The target is a DUF4329 domain-containing protein from Dehalococcoides mccartyi.

Target sequence: MEREIGVLICKSHQGRLSAGPPAHGDRDSVKVPVKCPAGTDPVALWHTHPSGSLRLSSTDVQTGKDHQIPYICVSNGKKGSTRCYKIKRD

Starting antibody Fv, numbered sequentially along each chain: VH: EVKLQESGGGLVQPGGSMKLSCVASGFTFSDYGMSWVRQSPEKGLEWVAEIDTEEQDYATHYAESVKGKFIISRDDSKSRLYLQMNSLRAEDTGIYYCVLQTVDEDAKTYWGQGTSVTVSS VL: DIQLTQSPAFMAASPGEKVTITCSVSSSLGLLYLHWYQQKSETSPKPWIYGNSNLESGVPVRFSGSGSGTSYSLTISSMEAEDAATYYCQQYFLPRWTFGGGTKLEIK

A model of the two together, with the target as the first chain:
């Protein structure tokens, strides 16, 4: 797949996870609305890398910091392997 | 060639402790997160824990079934992954595998041969 | 949490039979990819099918993977004795790998 696809993952007080609608971007970025339903909080941004790499980019890290999201998850768009990274806040 | 070799398994009494080790070669160990996966006849394959790289402050995650009992750790200078297992119960019996998933565009998953852990009186 | 339910837990097939093994996922979160492993007695699991439908190198073409959303399958078009093994489906969901319970496939 040539374009990034991303979703926001939200977590309820009870620990249940849900995903927002997929957003489609370009080759090296995707803009995902960071808004979770009432009663849930954002826990992760999950997106694909068309390159196939599971490495986290500096843009990915900054997005996580800007929106105070604890995790950024990356999937290899070709093979579907996934890695999640914890984003530290200052 | 990537090689992962586990050791340290054996027989242990309920309530006991055991430390597993995995020696890694054929790649730059410090560049990759590492995981333990276990297997038993009754539960099949079950992810146990993961530990990330120094860049990620060695962040760890655990399966709920082992949280508070097991401690994953690594020694990058020796290319070794560890699993300290405490308060062992019969349900912890199984084969424990050291697992690597690479992060490049040809991402692959490598498994060791496993080390057997038996928790029995 | 994501749960993977494999069906059947056990089956036997004669040489030449078509075999279908299913894996149901408790929830679709949009970016989930399903993988299959083959495991024979006394060995570690081998990656077999990745990203829903792609065969790992060396996997015979009689194997195929299909599915999307919450329903996936592994199919062997014509059973051979060497295909007797236990098959596991697997997905990654933060922060963990999740495996199905396995399907033990025997040759009749």

Every structure and change in binding described here is predicted by computation, not measured.

## Trial 1: CDR-H3 and CDR-L1

Once heavy-chain Thr102→Ile and light-chain Tyr33→Asn are introduced, the binder is predicted to bind far more weakly than the starting design, our initial reference. Thr102 only grazes target Leu54, whereas Tyr33 packs against target Ser75 and Gly80. The variant has no reliable pose, so loss of the aromatic ring is only a plausible cause.

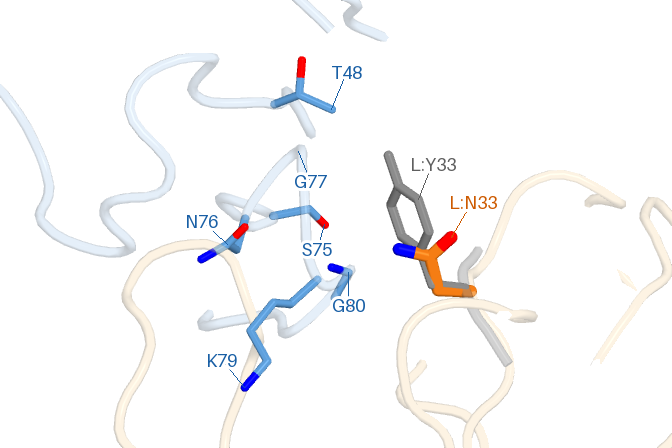
Light-chain Tyr33→Asn laid onto the reference pose near target Ser75 and Gly80, with the old side chain gray, the new one orange and target residues blue. In every panel, a dashed line is a polar contact in that particular model; the text follows the consensus of the predictions, so the two can differ.

## Trial 2: CDR-L1

All told, the light-chain Leu29→Ile and Leu31→Pro variant is expected to bind much more weakly. In the reference, Leu29 rests on target Ser18 and Ala19, and Leu31 on a largely hydrophobic patch including target Ile5, Val7 and Trp46. No dependable pose emerges. Proline restricts the backbone and isoleucine branches close to it, so either could distort the loop.

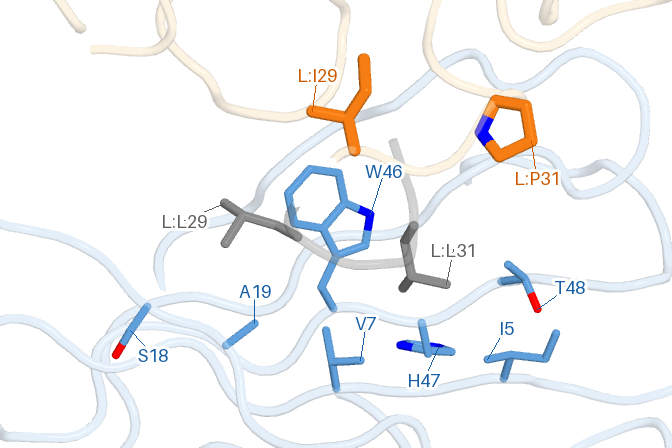
Light-chain Leu29→Ile and Leu31→Pro laid onto the reference pose, near target Val7, Ser18, Ala19 and Trp46.

## Trial 3: CDR-L1 and CDR-L3

Against the reference, light-chain Leu32→Phe with Tyr92→Asn likely wins on binding. Position 32 shifts its faint contact from target Trp46 to Thr82, while Asn92 replaces packing on target Thr82 with a hydrogen bond to its backbone. Heavy-chain Asp106 gains a salt bridge to target Lys79, though those to target Arg83 and Lys88 disappear. Neither swap can be credited alone, and both enter the reference.

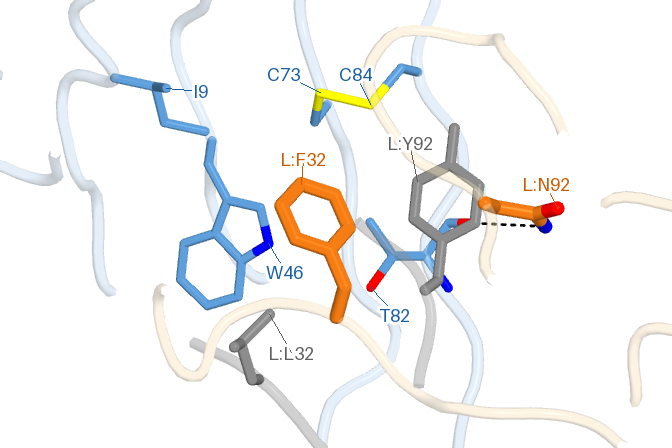
Light-chain Leu32→Phe and Tyr92→Asn beside target Ile9, Trp46, Thr82 and Cys84.

## Trial 4: CDR-H1 and CDR-L1

When heavy-chain Tyr32→Pro and light-chain Tyr33→Phe are applied, binding should weaken. Heavy-chain position 32 is marginal before and after. Light-chain Tyr33 hydrogen-bonds to the backbone of target Gly77 and packs on Gly80 and Ser81; phenylalanine, lacking the hydroxyl, lies against target Trp46 and Thr82 instead. The hydroxyl may help position the ring, although the proline could also be responsible.

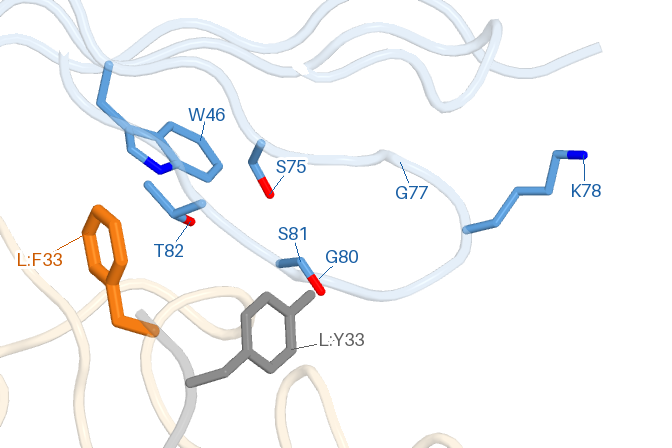
Light-chain Tyr33→Phe among target Trp46, Gly77, Gly80, Ser81 and Thr82.

## Trial 5: CDR-H3 and CDR-L1

Predicted affinity after heavy-chain Val103→Ile and light-chain Leu31→Tyr is sharply reduced. Val103 pairs backbone to backbone with target Leu54 and packs on Leu54 and Arg55. Leu31 sits against target Ile9 and Trp46, with its backbone bonded to Trp46 and Thr82. The variant cannot be placed with confidence; tyrosine may be too bulky for the leucine's site.

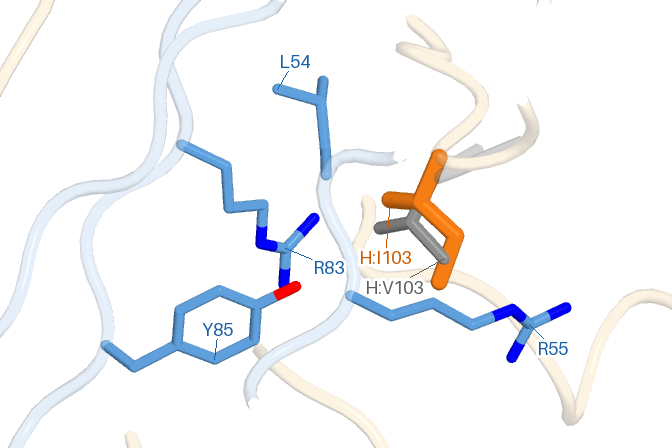
Heavy-chain Val103→Ile with target Leu54, Arg55, Arg83 and Tyr85.

## Trial 6: CDR-H2 and CDR-L3

With heavy-chain Asp57→Glu and light-chain Leu94→Phe, modelled binding moves downward. Glu57 turns a backbone hydrogen bond with target Lys88 into a salt bridge. Phe94 keeps the leucine's contacts with target Ala44 and Tyr71 and extends to Ile9, Leu17 and Cys84, among others. These apparent gains do not explain the result, but light-chain Leu31 loses its bond to target Trp46, hinting that the larger ring displaces CDR-L1.

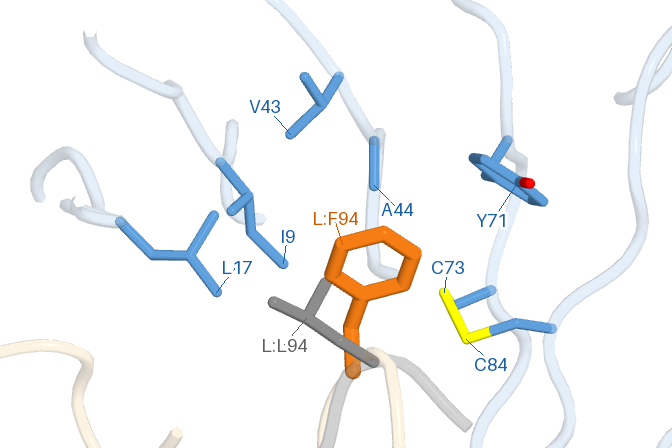
Light-chain Leu94→Phe near target Ile9, Leu17, Ala44 and Tyr71, with the old binder laid onto the new pose.

## Trial 7: CDR-H1, CDR-H3 and light-chain framework

Once heavy-chain Tyr32→Val and Val103→Arg and light-chain Tyr50→Arg are introduced, the binder is predicted to bind more tightly. Val32 gives up a faint contact with target Arg55. Arg103 extends the backbone pairing from target Leu54 to Arg55 and reaches Arg83 and Tyr85. Arg50 packs on target Lys79, which the tyrosine only brushed.

Both arginines sit near positive target residues, so any benefit probably comes from packing and backbone bonds rather than charge. All three swaps join the reference, their separate contributions unresolved.

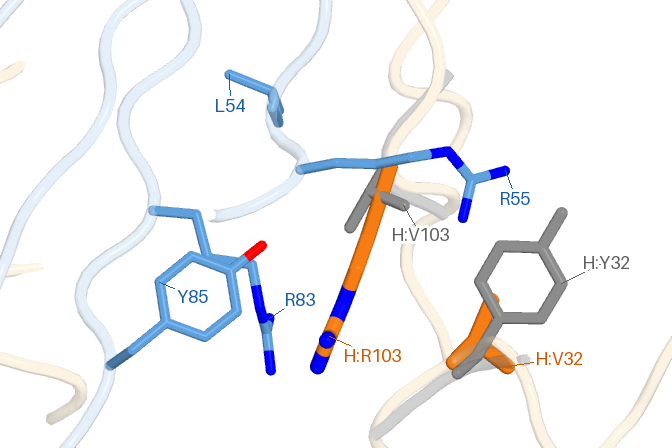
Heavy-chain Val103→Arg and Tyr32→Val with target Leu54, Arg55, Arg83 and Tyr85.

## Trial 8: CDR-H2, CDR-H3 and light-chain framework

All told, the variant with heavy-chain Gln56→Phe and Arg103→Asp and light-chain Arg50→Tyr is expected to bind far more weakly. Phe56 broadens its packing around target Tyr85, and Tyr50 still meets target Lys79. Asp103 keeps the backbone pairing and forms a salt bridge with target Arg55, but no longer reaches Arg83 or Tyr85. Light-chain Leu31 also loses its backbone bonds. Better charge matching apparently cannot offset these losses.

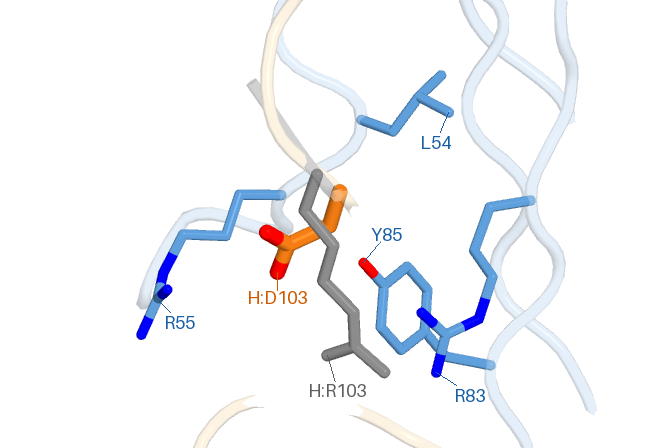
Heavy-chain Arg103→Asp with target Leu54, Arg55, Arg83 and Tyr85.

## Trial 9: CDR-H3 and CDR-L1

Against the reference, heavy-chain Arg103→Trp and Asp106→Leu with light-chain Tyr33→His likely lose heavily on binding. Asp106 only skims target Lys79, but Arg103 spans target Leu54 to Tyr85, and Tyr33 covers target Gly80 and Ser81. No trustworthy pose results. Rigid tryptophan may be unable to follow arginine's path, though the cause is not isolated.

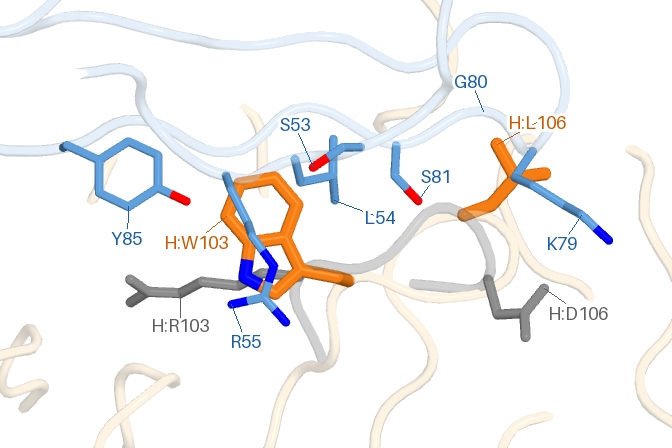
Heavy-chain Arg103→Trp and Asp106→Leu laid onto the reference pose, near target Leu54, Arg55, Lys79 and Tyr85.

## Trial 10: CDR-L1, framework and CDR-L3

When light-chain Leu29→Ile, Arg50→His and Leu94→Met are applied, binding should weaken greatly. In the reference, Leu29 packs on target Ile9, Leu17 and Ser18, Arg50 lies along target Lys79, and Leu94 sits loosely near target Tyr71. The variant's pose is too uncertain to interpret. Ile29 also appears in trial 2, making it a suspect, though it is never tested alone.

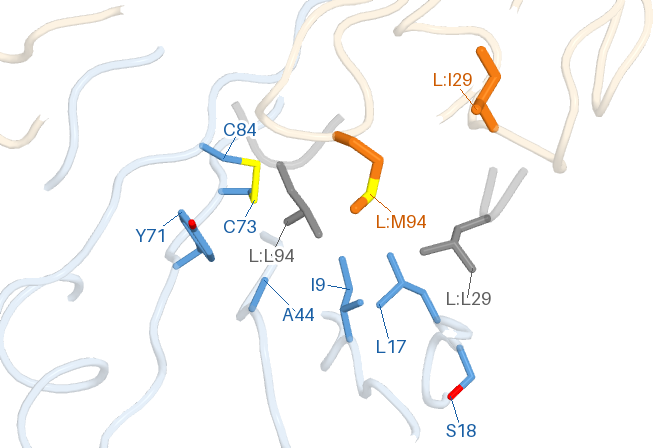
Light-chain Leu29→Ile and Leu94→Met laid onto the reference pose, near target Ile9, Leu17, Ser18 and Tyr71.

## Trial 11: CDR-H3 and CDR-L3

Computed affinity after heavy-chain Ala107→Ser and light-chain Leu94→Val is reduced. Ser107 keeps the alanine's packing on target Leu54 and adds hydrogen bonds to target Gly52, Asn76 and Ser81. The shorter Val94 packs only on target Leu17, and heavy-chain Glu105 loses its packing on target Gly52. The new bonds may not repay the cost of stripping water from a hydroxyl, or valine may underfill its site.

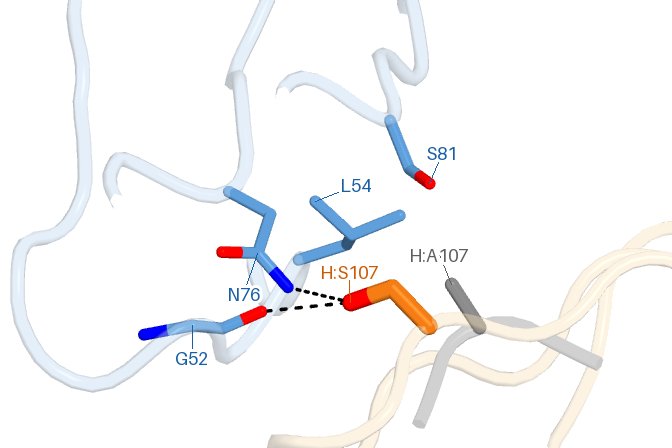
Heavy-chain Ala107→Ser among target Gly52, Leu54, Asn76 and Ser81.

## Trial 12: CDR-H2, CDR-H3 and CDR-L1

With heavy-chain Asp52→Asn and Glu105→Asn and light-chain Phe32→Leu, predicted binding falls steeply. Position 52 remains peripheral. Asn105 loses the glutamate's packing on target Gly52 and backbone bond to target Asn76. Phe32, by now settled against target Ile9, Thr82 and Cys84, gives way to a leucine with no lasting contact. Both losses plausibly matter, and the ring seems to provide reach that leucine lacks.

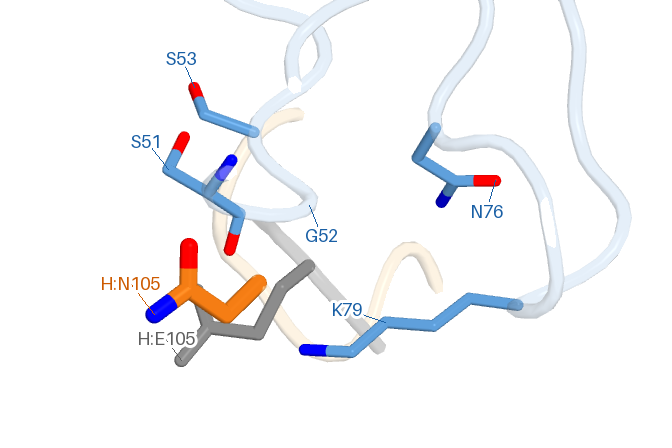
Heavy-chain Glu105→Asn near target Ser51, Gly52, Ser53 and Asn76.

## Trial 13: CDR-H2 and CDR-H3

Once heavy-chain Asp57→Glu and Asp104→Phe are introduced, the binder is expected to be much weaker. Asp57 rests against target Lys88, while Asp104 lies at the fringe of target Gly52, Ser53 and Leu54. No convincing pose is found, and these modest contacts do not explain why. Glu57 allows a pose in trial 6, which casts more suspicion on Phe104.

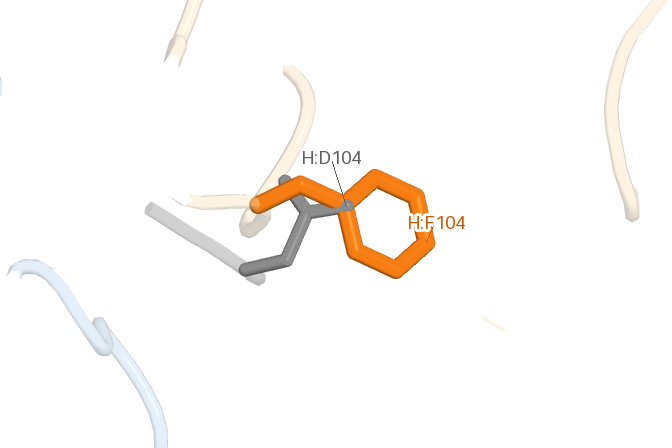
Heavy-chain Asp104→Phe, with no target residue close enough to be drawn.

## Trial 14: CDR-H2, CDR-H3 and CDR-L1

All told, the variant with heavy-chain Asp57→Ser and Glu105→Thr and light-chain Tyr33→His is modelled to bind far more weakly. Ser57 hydrogen-bonds to target Lys88, and His33 retains the tyrosine's packing while bonding to target Ser75 and Thr82. Thr105, however, leaves target Gly52 and Asn76 for Lys79, and heavy-chain Arg103 loses both packing and backbone pairing with target Leu54. A displaced CDR-H3 may outweigh the new polar contacts.

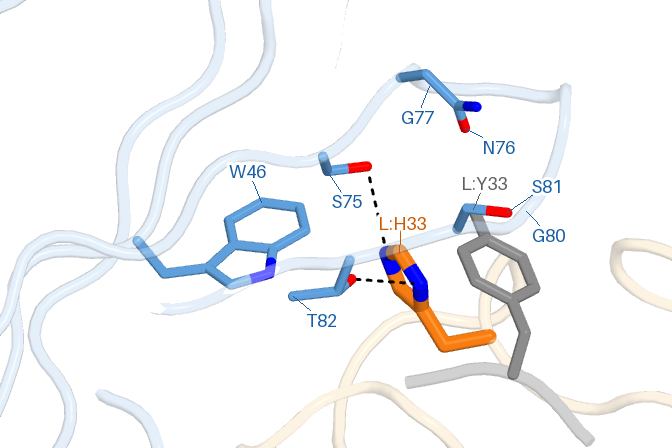
Light-chain Tyr33→His among target Ser75, Gly80, Ser81 and Thr82.

## Trial 15: CDR-H3 and CDR-L3

Against the reference, heavy-chain Arg103→Lys with light-chain Leu94→Ile likely loses by a wide margin. Lys103 keeps the charge and reaches target Tyr85, but loses packing on target Leu54 and Arg83 and backbone pairing with Arg55. Ile94 packs on target Ile9 and Leu17, while light-chain Leu29 and Leu31 both lose Ile9. Even conservative swaps can apparently disturb how neighbors share a surface.

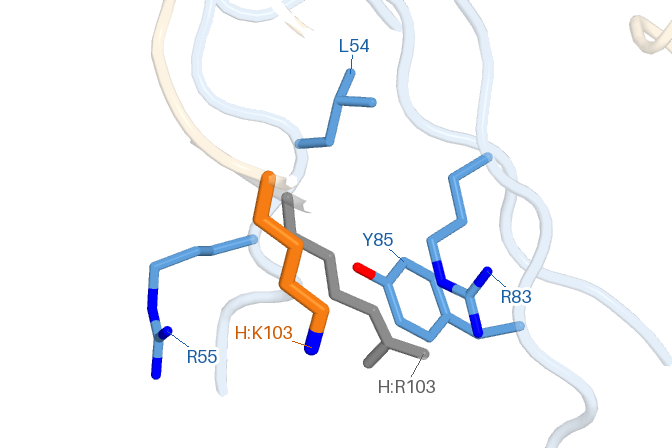
Heavy-chain Arg103→Lys with target Leu54, Arg55, Arg83 and Tyr85.

## Trial 16: CDR-H3 and CDR-L3

When heavy-chain Ala107→Val and light-chain Asn92→Tyr are applied, binding should strengthen. Val107 adds packing on target Ser81 to that on Leu54. Where Asn92 only grazes target Thr82, the restored tyrosine lies along Thr82, Arg83 and Cys84 and hydrogen-bonds to the Cys84 backbone. Both seem to fill unused space, and both are kept. This suggests, without proving it, that the predicted gain in trial 3 owes more to light-chain Phe32 than to Asn92.

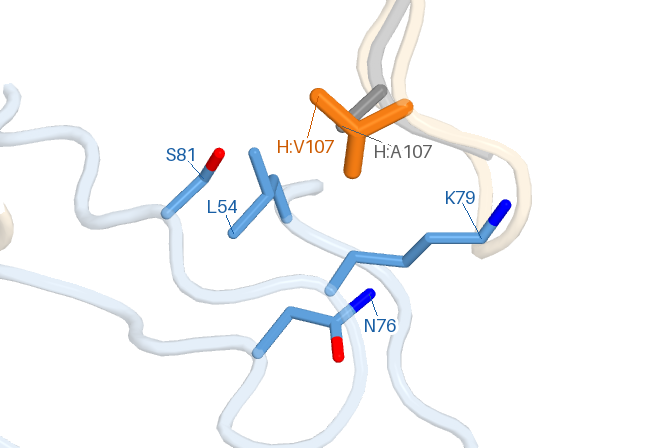
Heavy-chain Ala107→Val near target Leu54, Asn76, Lys79 and Ser81.

## The resulting design

The trial 16 variant is the best overall, with a confidently modelled interface and far stronger predicted binding than the start. It carries heavy-chain Tyr32→Val, Val103→Arg and Ala107→Val, and light-chain Leu32→Phe and Tyr50→Arg.

Final sequence: VH: EVKLQESGGGLVQPGGSMKLSCVASGFTFSDVGMSWVRQSPEKGLEWVAEIDTEEQDYATHYAESVKGKFIISRDDSKSRLYLQMNSLRAEDTGIYYCVLQTRDEDVKTYWGQGTSVTVSS VL: DIQLTQSPAFMAASPGEKVTITCSVSSSLGLFYLHWYQQKSETSPKPWIRGNSNLESGVPVRFSGSGSGTSYSLTISSMEAEDAATYYCQQYFLPRWTFGGGTKLEIK

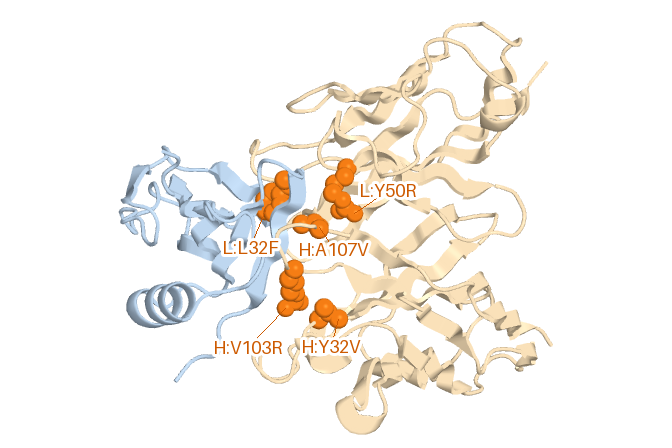
The whole final complex, with the target pale blue, the binder pale orange and side chains that differ from the start as orange spheres.

## What this target wants

The predictions favor hydrophobic light-chain residues over the target's strands: leucines at 29 and 31 against target Ile9, Leu17 and Trp46, phenylalanine at 32 by target Thr82 and Cys84, and leucine at 94 by target Tyr71. Tyrosines at light-chain 33 and 92 combine packing with hydrogen bonds, to target Ser75 and Cys84 respectively.

In the heavy chain, they favor backbone pairing with target Leu54 and Arg55, with a long arginine at 103 reaching target Tyr85. Glutamate at 105 meets target Gly52 and Asn76, and a compact hydrophobic residue at 107 covers target Leu54 and Ser81. Heavy-chain Glu50 and Asp52 supply salt bridges to target Arg83.

Since swaps are always combined, the warnings are tentative. The predictions argue against replacing light-chain Leu29, Leu31, Tyr33 or Leu94, or heavy-chain Asp57, Arg103 or Glu105, even with close relatives. They also discourage adding a salt bridge, hydrogen bond or larger ring at the expense of existing packing and backbone bonds.